# Side-chain edits in a minibinder against HrtA

The target was the putative hemin import ATP-binding protein HrtA.

Target sequence: MSVIEFKNVNKYFGSGSAKVHALKDINFSADKGEFVLILGPSGSGKSTFLTIAGNILSPSSGSVLINGKEIATYSNKEREQLRLEQIGFVLQAHNLVPYLTLKEQFELVDRVKKTGNLSSADLERLLAHLEIAELKDKYPNELSGGQSQRAAIARALYTDPEIILADEPTAALDSQRVKKVGTILQVLAKQQNKAVITVTHDLRLIEQADKIYELTDGQLVQKK

Starting minibinder: MSIEEGYKIFEAFKNDFQREVYKIALRYEKEDMTDEVKDKIWLEWRNLFKERVKEASKTLKEFSPEDQKKLSDFYYSFLERVIATAAYPFLAR

The predicted pose of the binder on its target:
Amino acid sequence: MSVIEFKNVNKYFGSGSAKVHALKDINFSADKGEFVLILGPSGSGKSTFLTIAGNILSPSSGSVLINGKEIATYSNKEREQLRLEQIGFVLQAHNLVPYLTLKEQFELVDRVKKTGNLSSADLERLLAHLEIAELKDKYPNELSGGQSQRAAIARALYTDPEIILADEPTAALDSQRVKKVGTILQVLAKQQNKAVITVTHDLRLIEQADKIYELTDGQLVQKK
Amino acid sequence: MSIEEGYKIFEAFKNDFQREVYKIALRYEKEDMTDEVKDKIWLEWRNLFKERVKEASKTLKEFSPEDQKKLSDFYYSFLERVIATAAYPFLAR
């Protein structure tokens, strides 16, 4: 059962002779429990794909379905609620609020999403698993690059989303750290029953992924 | 040219790119964030990205193939992350 699906999705930008066909007849699916890897070079359309999957940009044609419901039928309020409740973005740590401690980052989320966030016990287990439980009173500038990354992962998970979208989560990491990130993504998929979709150019994640797609010049082909 | 000098050059390129991404978004801060406006912003960001990749490729040729890979990974991953990071606060409102 697909939690997210693209059916013949196209994305165009511009008009006339300057028109760009950024995504070309894309078919894609991810189920709960799957770690999905989308491989592609810079400029292949990975970011366009991810922002459409995250319901930030709309497709020009075709269908995007989340839990079987086409997102094109959503009002702006419903789109905001969908992103808030069902989609976790794993972005680089630069999105942490610099004047809030790690603990306060979660408290800020509580003010925006009032119910359905991780319990205190589940959050503590998550922070322990990510090896940042002792850092709750630290500000973002007091964290290493790796600690900031894991804090951003924790924040993305705090709302208990079904879909995790990760954008280049292993950039500039050595192979041992890449393996650790890949294991975290596998655990999220398998043990927490989430659909984890990672766009990257990093081939070192291949062995850990359940599904592999290759995105080249806006064309998506499934390889595993 | 040394890899250390390369990182300094591309650090400056990263900072300039980030500034330009935010400048583009801020030109639209008073507009309703319709699909049309989102598409305009994304297209401007995509064009900026492509332009900076093209410019960087010229600079990268001054380095060994091994160092070119290190510097391009450093720089291009940052550019993609800046756009992804900006998309959430500016386009998802």

All structures and binding outcomes here were computed, and none was measured experimentally.

## The end loop and helix 3

With binder Ala92 changed to Leu, the predicted interaction lost strength against the starting design, which remained the working design. In the end loop, alanine had rested against target Ile56 and Arg83, its backbone hydrogen-bonded to Arg83. The variant could not be placed reliably, so crowding by leucine was only a possible explanation.

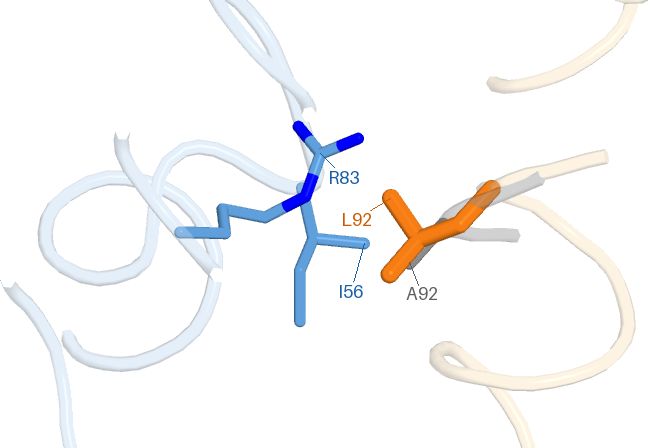
Ala92 to Leu beside target Ile56 and Arg83, with the old side chain gray, the new one orange and target residues blue. Only one of the repeated predictions is pictured each time, with dashes for its possible hydrogen bonds; only those that persist from model to model count as bonds in the text.

For Ala84 to Ile, in binder helix 3, the prediction was tighter binding, and the edit was kept. Alanine had only grazed target Leu91 and Asp167, whereas isoleucine packed against Ser47, Leu50 and Asp167. The larger, branched side chain probably filled space that a methyl group left empty.

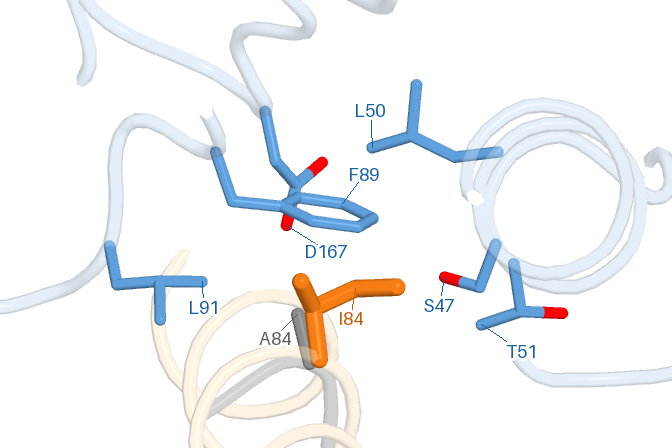
Ala84 to Ile among target Ser47, Leu50, Leu91 and Asp167.

## Helix 2 around target Phe13

After binder Trp42 to Phe, predicted affinity increased, and this variant became the working design. Phenylalanine retained the contacts with target Phe13, Ser47, Thr48, Thr51 and Leu57 but gave up tryptophan's hydrogen bond to Thr48. Binder Arg46 also reached target Phe13, and binder Arg81 reached target Ala171, suggesting that the smaller ring let the helices settle closer.

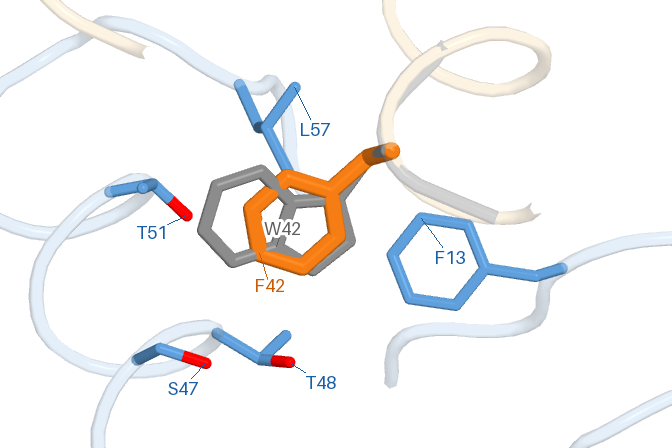
Trp42 to Phe among target Phe13, Ser47, Thr48, Thr51 and Leu57.

The Arg46 to Leu variant showed improved predicted binding and was carried forward. Both side chains touched target Phe13, but leucine may have suited the ring better by offering a compact, uncharged surface. Elsewhere, binder Phe49 met target Gly43, while binder Arg81 left target Ala171.

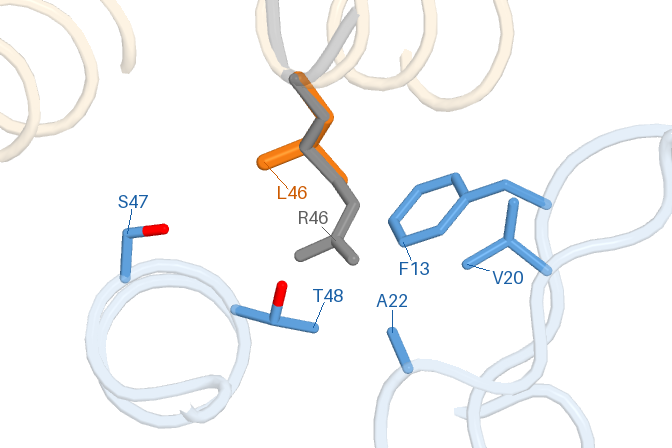
Arg46 to Leu near target Phe13 and Val20.

## Helix 3 beside target Gln92

With binder Arg81 changed to Ser, the modelled interaction gained strength, and the edit joined the working design. Arginine had lain against target Gln92 and Glu168, hydrogen-bonding to Gln92. Serine kept the Gln92 contacts and added a hydrogen bond to target Asp167, so a short polar group seemed to fit better. Nearby, the backbone of binder Ser77 bonded to target Ser42, and binder Glu80 traded its salt bridge with target Lys46 for hydrogen bonds to Ser47.

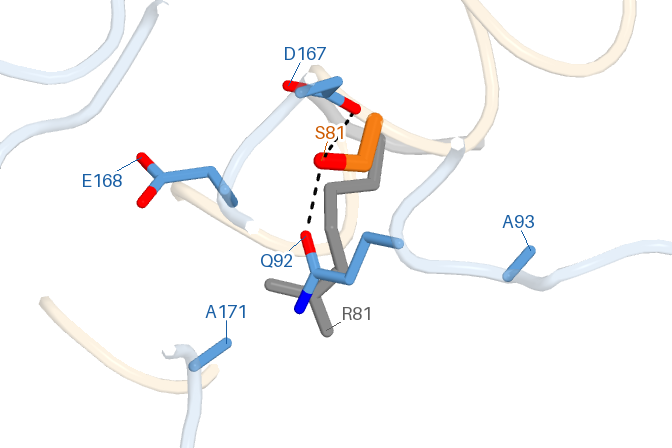
Arg81 to Ser near target Gln92, Asp167 and Glu168.

## The middle of helix 2

For binder Phe42 to Leu together with Lys50 to Leu, the prediction was far looser binding, and neither edit was kept. Phe42 had been surrounded by target residues, including Phe13 and Leu57, while Lys50 only brushed target Val20. Losing the ring was a plausible cause, but the variant had no dependable placement and neither edit was tried alone.

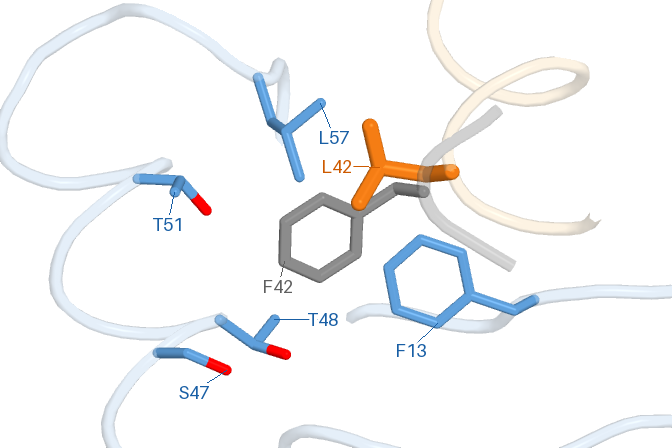
Phe42 to Leu with target Phe13, Ser47, Thr48, Thr51 and Leu57.

Following binder Leu46 to Phe, computed affinity decreased, so leucine stayed. Leucine had leaned on target Phe13, whereas phenylalanine found no consistent partner. Being nonpolar was apparently insufficient here, and the rigid ring may have been the wrong shape.

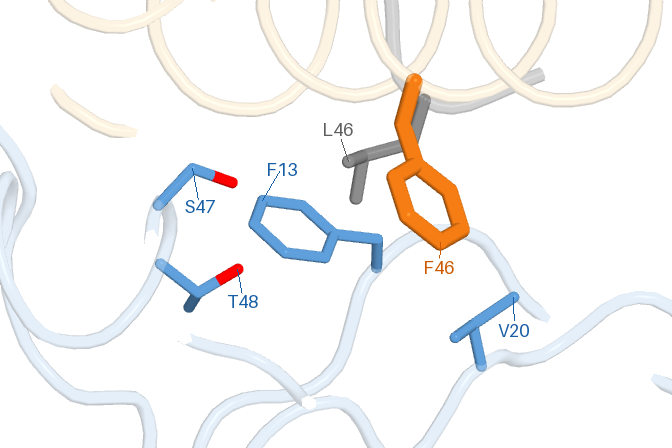
Leu46 to Phe near target Phe13 and Val20.

## Polar neighbors of helix 3

The variant combining Phe78 to Ala with Pro89 to Glu showed improved predicted binding, and both edits were kept. Binder position 78 scarcely reached target Gln92 before or after, while Glu89 hydrogen-bonded to target Asn95 where proline had made no lasting contact. Binder Tyr88 gained target Leu91, although binder Ala87 left target Ile56 and binder Glu80 lost its hydrogen bonds to target Ser47. The new bond or the removal of a helix-straining proline might have helped, but neither edit could be credited separately.

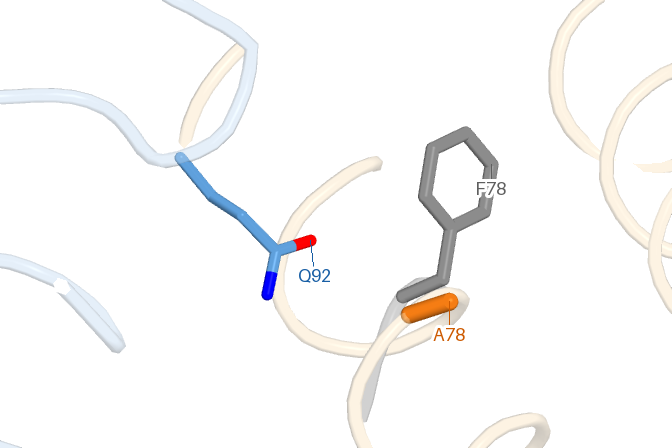
Phe78 to Ala beside target Gln92.

With binder Glu80 changed to Leu, the predicted interaction weakened, and the edit was dropped. In the working design, glutamate lay against target Lys46 and Ser47 and again formed the salt bridge to Lys46. Leucine touched only target Ser42, probably leaving this polar patch without a suitable partner.

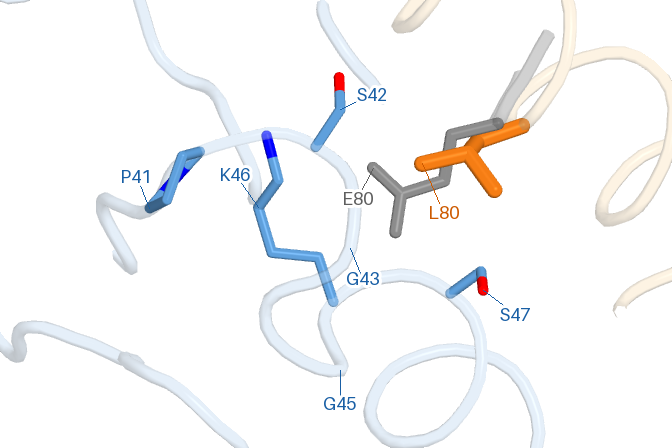
Glu80 to Leu near target Ser42, Lys46 and Ser47.

For binder Ala78 to His, predicted binding was much like that of the working design, which kept alanine. Histidine packed against target Gln92, which alanine had hardly reached, but the added contact brought no evident benefit.

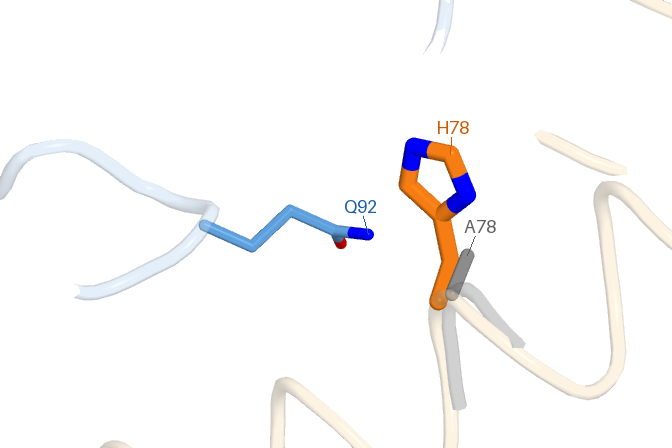
Ala78 to His beside target Gln92.

After binder Glu80 to Asp, predicted affinity was roughly maintained, and glutamate stayed. The shorter acid lost the salt bridge to target Lys46 but hydrogen-bonded to target Ser42 and the Gly43 backbone, while binder Phe49 also met Ser42. Those hydrogen bonds, which a leucine side chain could not offer, may have compensated.

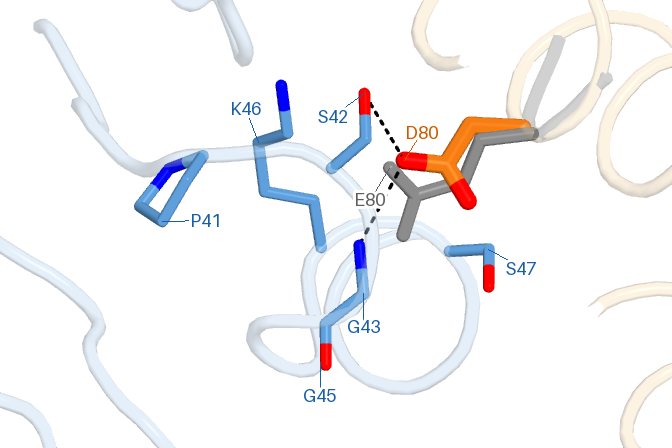
Glu80 to Asp near target Ser42, Gly43 and Lys46.

## Around target Ile56 and Lys11

The variant pairing binder Leu91 to Thr with Ala92 to Tyr showed reduced predicted binding and was set aside. At the end of helix 3, leucine had skimmed target Ile56 and Leu57, and threonine skimmed only Ile56. Tyrosine kept alanine's contact with target Arg83 but lost Ile56. As with leucine at binder position 92, bulk may have been unwelcome, though the paired edits left the cause open.

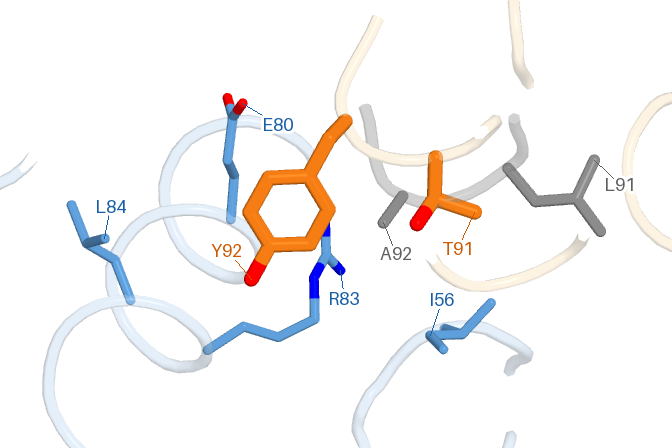
Leu91 to Thr and Ala92 to Tyr near target Ile56 and Arg83, with the old binder laid onto the new pose.

With Asp39 changed to Arg in binder helix 2, the modelled interaction lost a great deal of strength, so aspartate stayed. Both residues touched target Phe13, but only aspartate formed a salt bridge with target Lys11. Reversing the charge likely replaced an attraction with a repulsion.

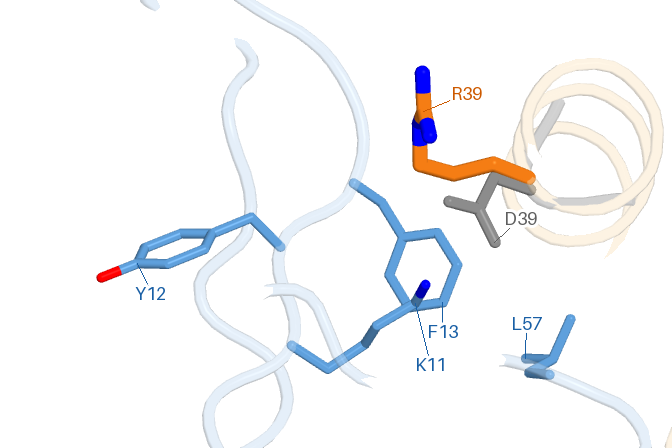
Asp39 to Arg near target Lys11 and Phe13.

## Along the face of helix 3

For binder Tyr88 to Leu, the prediction was about equally tight binding, and tyrosine was retained. Leucine preserved the contacts with target Phe89 and Leu91 and added Ile56, while binder Thr85 and Ala87 reached target Leu91 and Ile56, respectively. This nonpolar patch seemed to accept either an aromatic or an aliphatic partner.

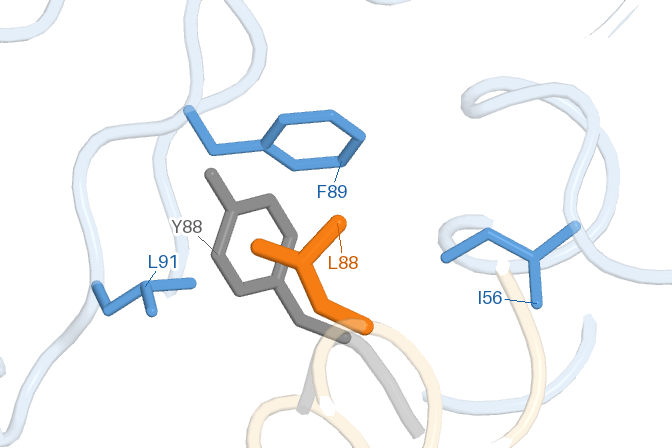
Tyr88 to Leu among target Ile56, Phe89 and Leu91.

Following binder Tyr76 to Glu with Ala78 to Glu, computed affinity stayed about the same, and neither edit was adopted. Position 76 still bonded to target Ser42 through its backbone. Glu78 added a hydrogen bond to target Gln92, and binder Glu80 regained its bonds to target Ser47. The contacts did not explain why these additions brought no gain.

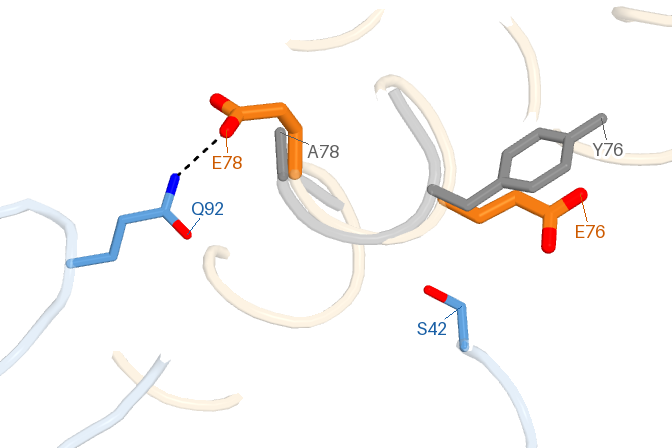
Tyr76 to Glu and Ala78 to Glu beside target Ser42 and Gln92.

## The whole interface

The best design carried Trp42 to Phe, Arg46 to Leu, Phe78 to Ala, Arg81 to Ser, Ala84 to Ile and Pro89 to Glu. Its interface was modelled with confidence, and its predicted binding was far better than that of the starting design.

Final minibinder: MSIEEGYKIFEAFKNDFQREVYKIALRYEKEDMTDEVKDKIFLEWLNLFKERVKEASKTLKEFSPEDQKKLSDFYYSALESVIITAAYEFLAR

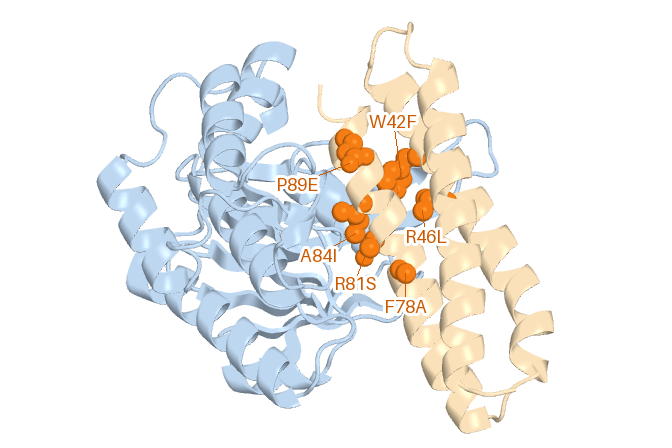
The final complex, with the target pale blue, the binder pale orange and side chains that differ from the start as orange spheres.

On binder helix 2, the predictions favored an acid at 39 facing target Lys11, with phenylalanine at 42 and leucine at 46 against target Phe13. On helix 3, they favored an acid of either length at 80, a small hydrogen-bonding residue at 81, a branched nonpolar residue at 84, and tyrosine or leucine at 88. Glutamate at 89 was favored together with alanine at 78, a position where extra contacts added little.

The predictions argued against a positive charge at binder position 39, a phenyl ring at 46, a nonpolar side chain at 80 and bulk at 92. Less certainly, because that edit came paired with another, they also argued against removing the ring at 42.